The target is an HTH luxR-type domain-containing protein from unclassified Gammaproteobacteria, possibly just one domain of it. The site is a largely helical surface with short loop stretches, and the binder is an antibody Fv, numbered sequentially along VH and VL. Every structure and outcome here is computed, and none has been measured.

Target sequence: MNLSNLSPEEAQILRLLVQGYRTSEASKHLSLPFHVVAETARRLKVAFGVDDVSGLGSHPKVRALLEGK

Starting design: VH: EVQLEESGPELVRPGTSVKISCKASGYTFTDYGIGWVKQRPGHGFEWIGDIYPRHGLVTNNEKFRGKAILTADTSSSTAYMQLSSLTSEDSAVYFCARIDEYSSSMDYWGQGTSVTVSS VL: DIVLTQAAFSNPVTLGASASISCRSSKSVVTDTGDIMLYWYLQKPGQSPQLLIYQDNKRFSGAPDRFSGSGSGTDFTLRISRVEAEDVGVYYCAQGLEYPLTFGGGTKLEIK

Computed backbone of the complex, before any changes:
Amino acid sequence: MNLSNLSPEEAQILRLLVQGYRTSEASKHLSLPFHVVAETARRLKVAFGVDDVSGLGSHPKVRALLEGK
Amino acid sequence: EVQLEESGPELVRPGTSVKISCKASGYTFTDYGIGWVKQRPGHGFEWIGDIYPRHGLVTNNEKFRGKAILTADTSSSTAYMQLSSLTSEDSAVYFCARIDEYSSSMDYWGQGTSVTVSS
Amino acid sequence: DIVLTQAAFSNPVTLGASASISCRSSKSVVTDTGDIMLYWYLQKPGQSPQLLIYQDNKRFSGAPDRFSGSGSGTDFTLRISRVEAEDVGVYYCAQGLEYPLTFGGGTKLEIK
Repeated sequence: MNLSNLSPEEAQILRLLVQGYRTSEASKHLSLPFHVVAETARRLKVAFGVDDVSGLGSHPKVRALLEGK
Repeated sequence: EVQLEESGPELVRPGTSVKISCKASGYTFTDYGIGWVKQRPGHGFEWIGDIYPRHGLVTNNEKFRGKAILTADTSSSTAYMQLSSLTSEDSAVYFCARIDEYSSSMDYWGQGTSVTVSS
Repeated sequence: DIVLTQAAFSNPVTLGASASISCRSSKSVVTDTGDIMLYWYLQKPGQSPQLLIYQDNKRFSGAPDRFSGSGSGTDFTLRISRVEAEDVGVYYCAQGLEYPLTFGGGTKLEIK
């Protein structure tokens, strides 16, 4: 996963997870299958070194990425 | 009526490539994904990968990375799978199937494309 | 990878009787909101697979109402309440929880 250049779909998923959407809820919101969103969420957690989705919202690099570029 | 029509059978030599088409009709092509599945006797069904034409998202089974390339042409409502560097292990029936983005089910399937790799 | 295990053959049944086909998953196939991502397909001889049941127990459009699914996260059953000759084929379970998407080995329904 390229943290310096997330795809549009990766960025949308990251935003929803940071806003507190569960994986199933993000799946329905984006009209993407659960397994697609779940895999992206897994890769994001690994890339940012967090154990669960709640750690993404508090991660300083996540905020910078979503606000900047 | 939802239909997925795959291209016809292929008899090919080892080391060559083949491109299988899957033409969709009876629904809005960009509202659903297309998955590709391999069936061989003794190996059951293997998921190869999927493509979501609206999003441009492609995911391959790691086992098929470098083997299968998935593309779609929204103007013709057609998905494609190219298999490269063919060996006898690639001899199989290949199905395309529509993926409902909400339920994640493969709800409608093509008729299957038989690929035979012979030396 | 999630492994789905099925017996290769069902017990033979007489026409009109009930049949049950089992599928066991190597891990839970339940989402974070409780949806069960398990599916049942029938492949009749010489045909492509057809979806019968999605998300454990939801009947796909056009599937006969004598097909029903049930399960509990790792153990799943497809029940056919009045077996007809047209039900002959191989039944596969599949999971949609995570990549790689996987299928069971298939269970052949036999009529005696």

The site takes in the target's Glu9, a polar stretch from Arg22 to Lys28, and the run from Ser31 to Glu39, which includes Pro33, Phe34 and His35.

What happens with VL L97F, in CDR-L3, where leucine rests against the target's Phe34? The mutant comes out ahead in the prediction and becomes the best design so far. Phe97 meets the same residue, and pairing two aromatic rings may give a better fit. Elsewhere, VH Tyr52 gains a hydrogen bond to the target's His35, and VH Leu57 reaches its Glu9.

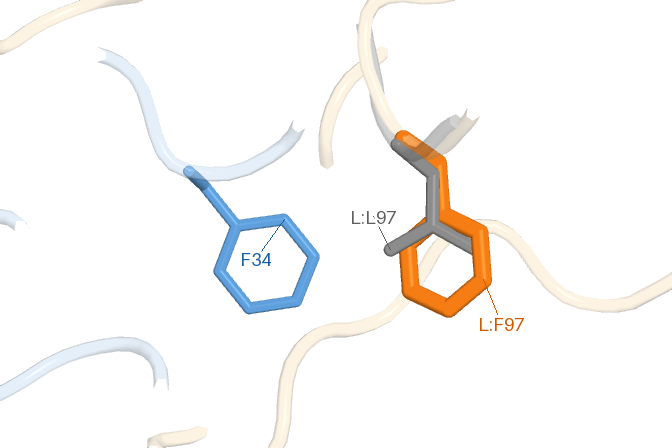
VL L97F beside the target's Phe34, with the old side chain gray, the new one orange and target residues blue. The close-ups each come from a single predicted structure, whose polar contacts are dashed; some don't hold up in repeat predictions, and the text doesn't count them.

How does VH D50N + VL D32F fare? VH Asp50, in CDR-H2, hydrogen-bonds to the target's His35, while VL Asp32, in CDR-L1, bonds to its Arg22, Thr23 and Ser24. The prediction puts this mutant far behind, with no reliable placement on the target. A phenyl ring cannot replace aspartate's side-chain hydrogen bonds, but either swap could be responsible.

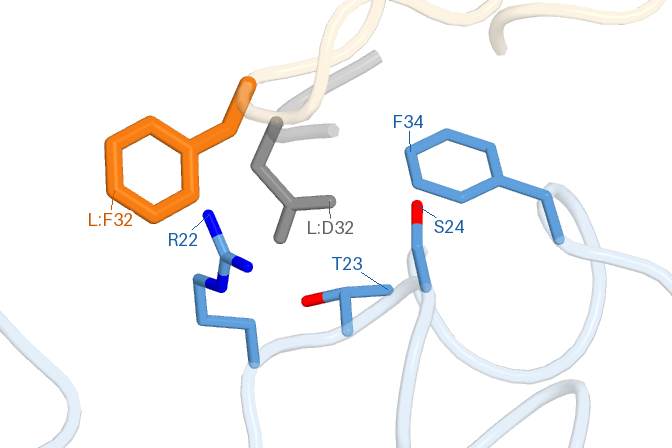
VL D32F laid onto the earlier design's pose, with the target's Arg22, Thr23, Ser24 and Phe34.

What about VL G96R, at a CDR-L3 glycine that only grazes the target's Phe34 and His35? It comes out behind in the prediction. Arg96 finds no lasting partner, and VH loses the bond from Asp50 to the target's His35, along with contacts to Glu9 and Ser31. The long, charged side chain probably lacks room and shifts the binder.

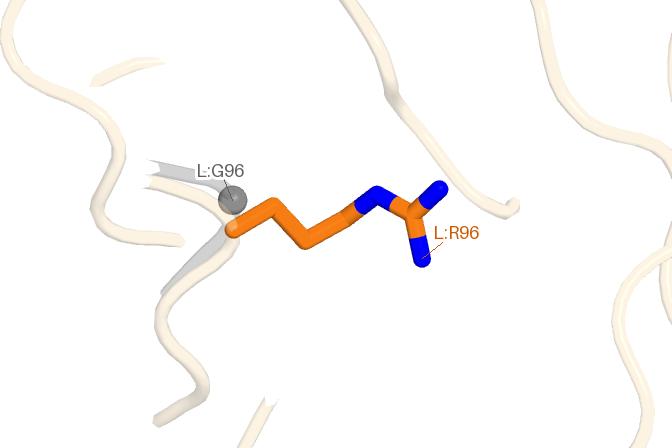
VL G96R, with the old binder laid onto the new pose and no target residue near enough to draw.

Where does VH H55Y + VL D32N land? His55, in CDR-H2, lies against the target's Glu9 and Leu32, and Asp32 holds its Arg22 to Ser24 stretch. This mutant falls far behind, and the prediction settles on no trustworthy pose. Asparagine keeps aspartate's shape, so the missing charge may matter, though the bulkier tyrosine could equally be the cause.

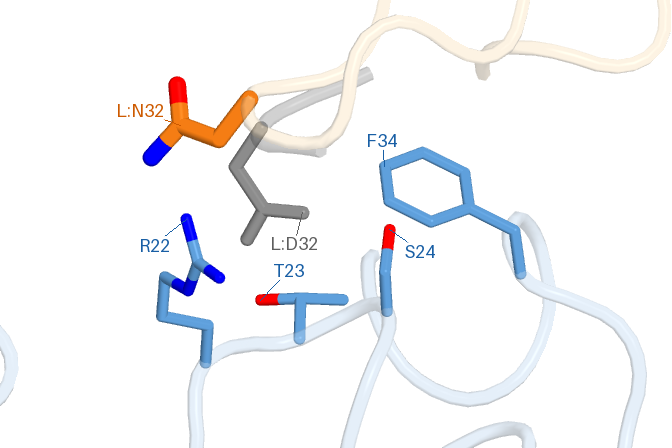
VL D32N laid onto the earlier design's pose, with the target's Arg22, Thr23, Ser24 and Phe34.

What does VH E101S do in CDR-H3, where glutamate lies along the target's Ser31, Leu32 and Pro33? It comes out ahead in the prediction and is carried forward. Ser101 keeps those contacts and hydrogen-bonds to the backbone of Ser31. VL Asp32 settles against the target's Arg22, while the contacts VH Tyr52 and Leu57 had gained disappear. A small, neutral residue may sit more easily here, at least in this design.

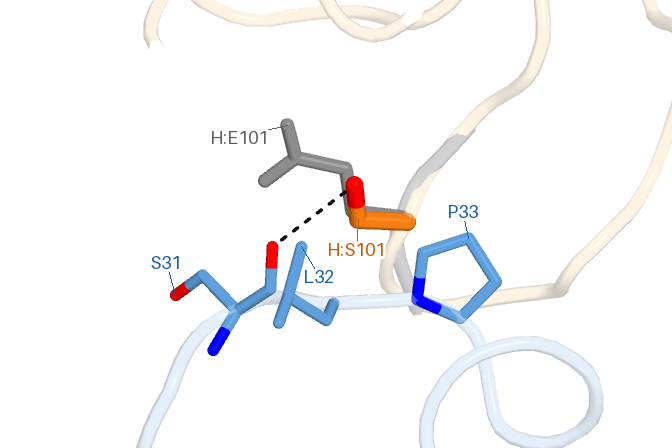
VH E101S beside the target's Ser31, Leu32 and Pro33.

And VL D35E + Y99I? Asp35, in CDR-L1, forms a salt bridge with the target's Lys28, and Tyr99, in CDR-L3, touches its His35, Val36 and Glu39. The pair moves ahead in the prediction, so both swaps join the best design so far. The longer Glu35 keeps the bridge and adds a hydrogen bond to Ser24, while Ile99 retains His35 and Glu39 but leaves Val36. Extra reach or a more compact fit could explain the gain; this mutant cannot separate them.

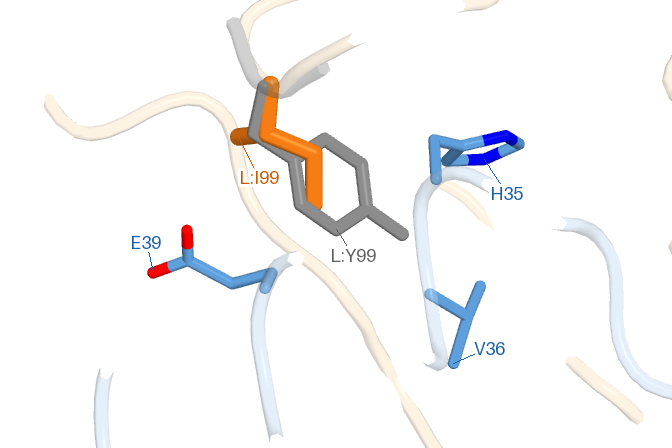
VL Y99I beside the target's His35, Val36 and Glu39.

What follows from VL F97Y, which adds a hydroxyl to the ring facing the target's Phe34? The prediction is level, and phenylalanine stays. Tyr97 makes the same contact, suggesting that the ring does the work.

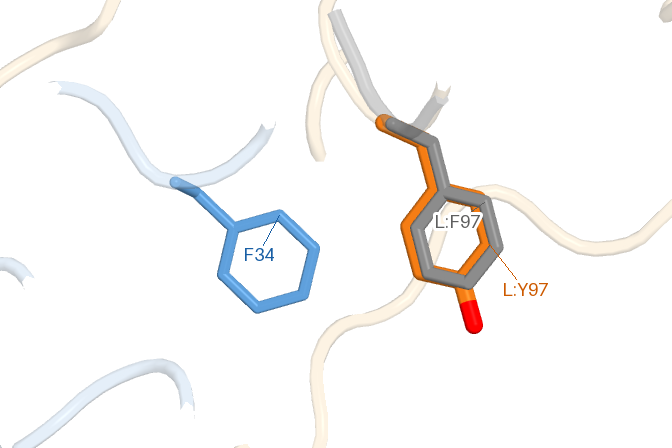
VL F97Y beside the target's Phe34.

How about VH S101G, at the serine bonded to the backbone of the target's Ser31? It comes out about even and is not kept. Gly101 loses the bond and merely brushes that region, while VH Ile99 and Ser104 pick up the target's Pro33 and VH Leu57 regains Glu9. Either the bond matters little or these contacts compensate.

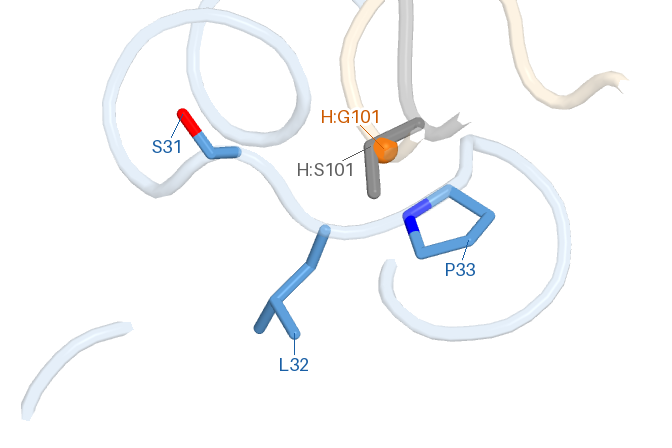
VH S101G beside the target's Ser31, Leu32 and Pro33.

What comes of VL M37L + K58N? Met37 skims the target's Phe34, and Lys58, in CDR-L2, has no regular partner on the target. The prediction hardly moves, so neither swap is adopted. Leu37 sits more firmly against Phe34 and Asn58 stays out of the interface, so a closer contact need not bring a gain.

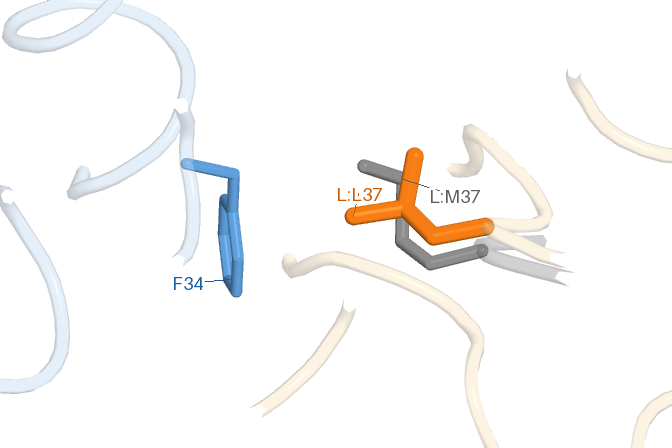
VL M37L beside the target's Phe34.

Does VL N57S matter, at a CDR-L2 asparagine with no consistent hold on the target? The mutant draws level and is set aside. Ser57 is just as uninvolved, which probably explains the tie.

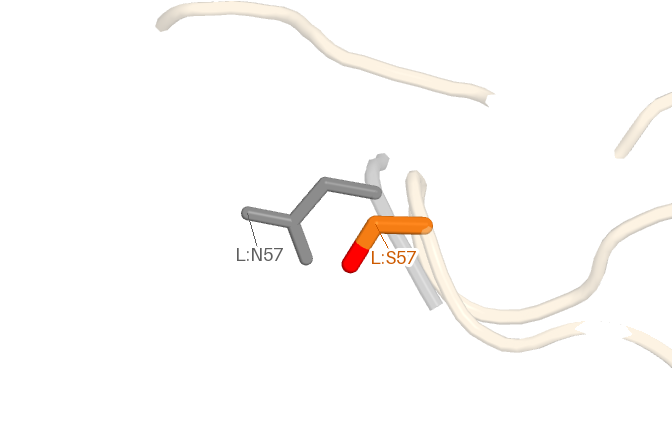
VL N57S, with no target residue near enough to draw.

What if VH S101E + VL E35D restores two starting residues, replacing the serine bonded to the target's Ser31 and the glutamate bonded to its Ser24 and Lys28? The result is about even, and the best design so far stands. Both hydrogen bonds go, but the salt bridge survives, and VH gains contacts with Glu9 and Pro33, including a bond from His55 to Glu9. This suggests that VL Ile99 supplied much of its pair's gain, and that the benefit of VH Ser101 depends on context.

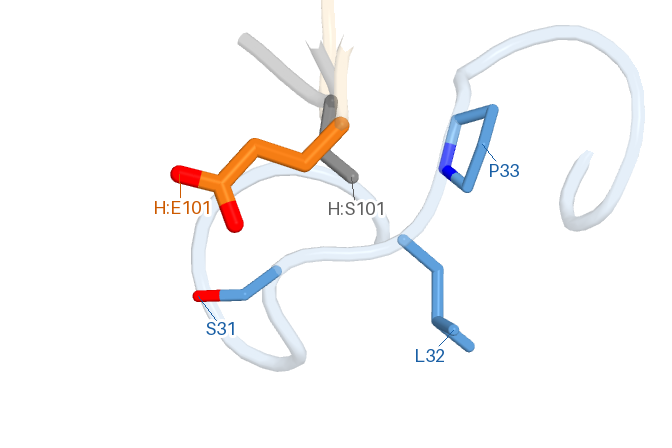
VH S101E beside the target's Ser31, Leu32 and Pro33.

How does VL G96A do, at the glycine on the fringe of the target's Phe34 and His35? It is neither ahead nor behind, and glycine remains. Ala96 touches both just as lightly. There seems to be room for a methyl group where arginine was poorly tolerated.

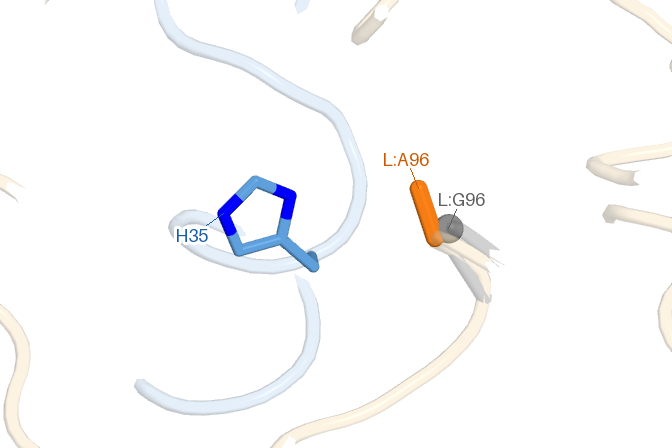
VL G96A beside the target's His35.

What of VH D50K, which reverses the charge of the residue bonded to the target's His35? It comes out far behind in the prediction, without a dependable pose. Lysine is long and positive and cannot accept a hydrogen bond, so it probably makes a poor partner for this histidine.

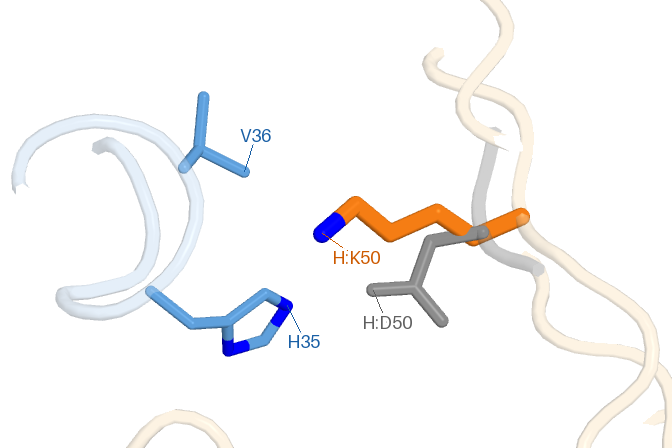
VH D50K beside the target's His35 and Val36.

What does another charge reversal, VL E98K, do at a CDR-L3 glutamate that keeps no contact with the target? The prediction is essentially unchanged, and the swap is dropped. Lys98 also finds no partner, so charge seems to matter little here.

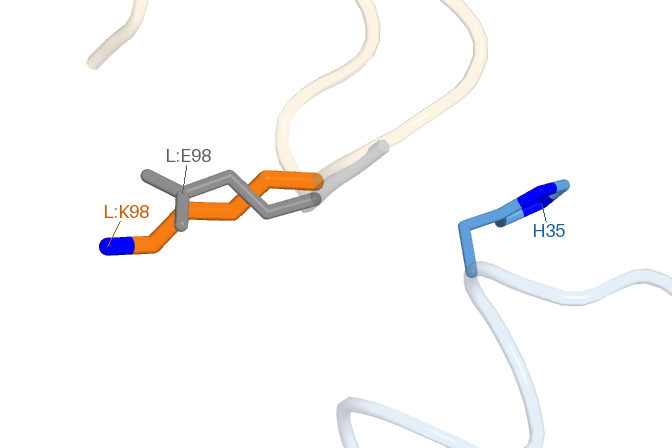
VL E98K near the target's His35.

How does VH Y52W + Y102L turn out? Tyr52, in CDR-H2, covers the target's Pro33 and Val36, and Tyr102, in CDR-H3, leans on its Lys28. The mutant ties and is not carried forward. Trp52 trades Val36 for Leu32, Leu102 lets go of the target, and VH Ser101 loses Pro33. The tyrosine contact with Lys28 looks dispensable, unless the larger ring at VH 52 offsets its loss.

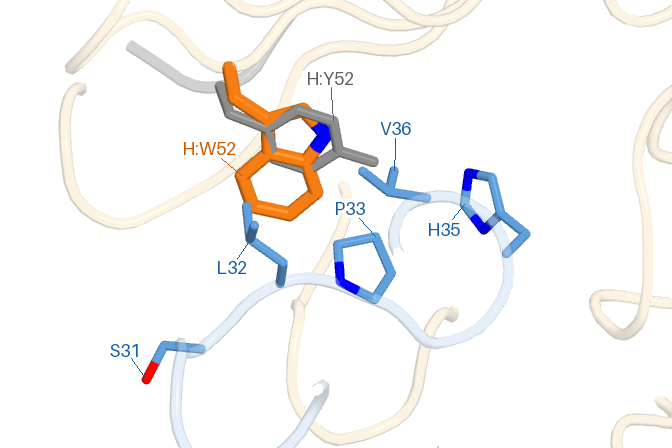
VH Y52W among the target's Ser31, Leu32, Pro33, His35 and Val36.

What happens with VH D50Q + Y102S, replacing the partners of the target's His35 and Lys28 respectively? It comes out level, leaving the best design so far in place. Gln50 still hydrogen-bonds to His35, and the backbone of VL Gly96 adds another bond to it. Ser102 makes no lasting contact, and VH Tyr52 leaves Val36. VH 50 therefore seems to need a suitable hydrogen-bonding group more than a negative charge.

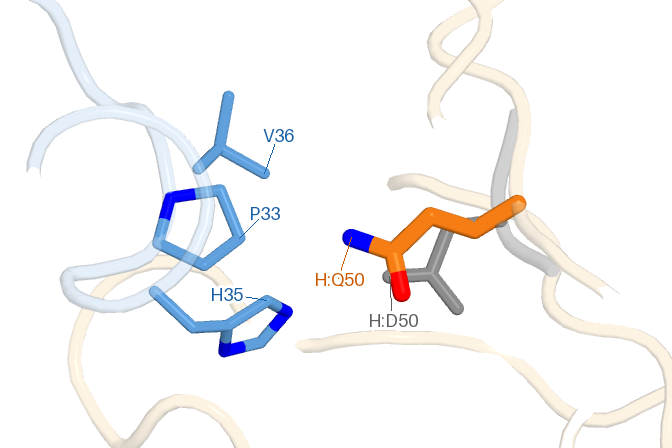
VH D50Q beside the target's Pro33, His35 and Val36.

And what of VL E35Q, which neutralizes the glutamate bonded to the target's Ser24 and Lys28? The prediction stays about the same, and glutamate is retained. Gln35 only brushes both residues, so the hydrogen bond and salt bridge apparently add little, perhaps because water competes for them.

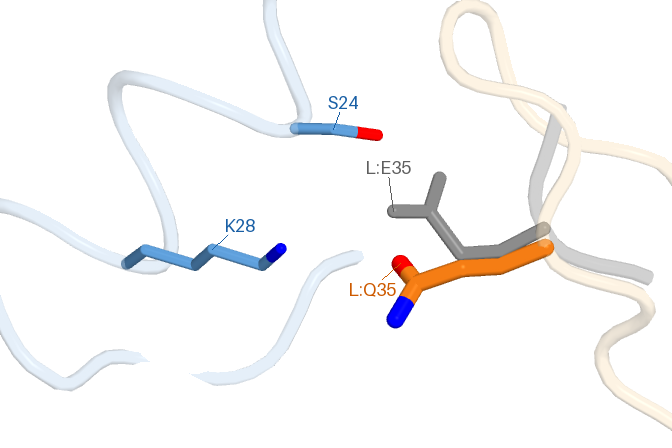
VL E35Q beside the target's Ser24 and Lys28.

The best design overall carries VH E101S and VL D35E + L97F + Y99I. It comes out far ahead of the start in the prediction, with moderate confidence in the modelled interface.

Final design: VH: EVQLEESGPELVRPGTSVKISCKASGYTFTDYGIGWVKQRPGHGFEWIGDIYPRHGLVTNNEKFRGKAILTADTSSSTAYMQLSSLTSEDSAVYFCARIDSYSSSMDYWGQGTSVTVSS VL: DIVLTQAAFSNPVTLGASASISCRSSKSVVTDTGEIMLYWYLQKPGQSPQLLIYQDNKRFSGAPDRFSGSGSGTDFTLRISRVEAEDVGVYYCAQGFEIPLTFGGGTKLEIK

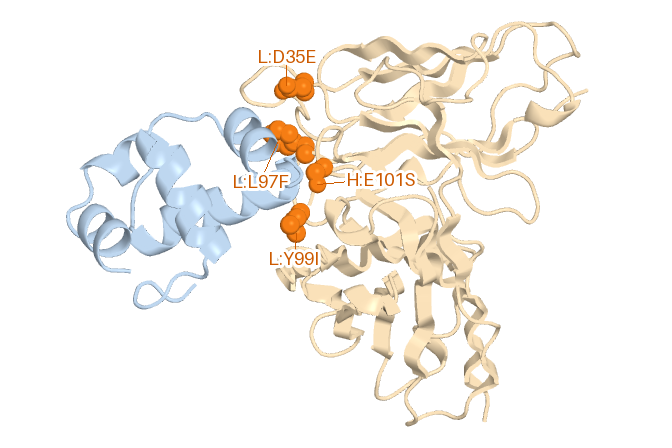
The whole final complex, with the target pale blue, the binder pale orange and the side chains that differ from the start as orange spheres.

For this target, the predictions favor an aromatic ring at VL 97 against Phe34, and aspartate or glutamine at VH 50 to hydrogen-bond with His35. Beside that histidine, they appear to prefer isoleucine to tyrosine at VL 99, and they accept glycine or alanine at VL 96. VL Thr31, Asp32 and Thr33 supply the polar network on the target's Arg22 to Ser24. Asp32 is worth keeping, since both mutants that replaced it fell far behind, although each carried a second swap.

Over the target's Leu32 and Pro33, tyrosine or tryptophan serves at VH 52, and serine is a reasonable but not essential choice at VH 101. The contacts with the target's Lys28 look optional, and the swaps tried at VL 37, 57, 58 and 98 make little difference. The predictions argue most clearly against lysine at VH 50 and arginine at VL 96, both long, positive side chains close to the target's His35.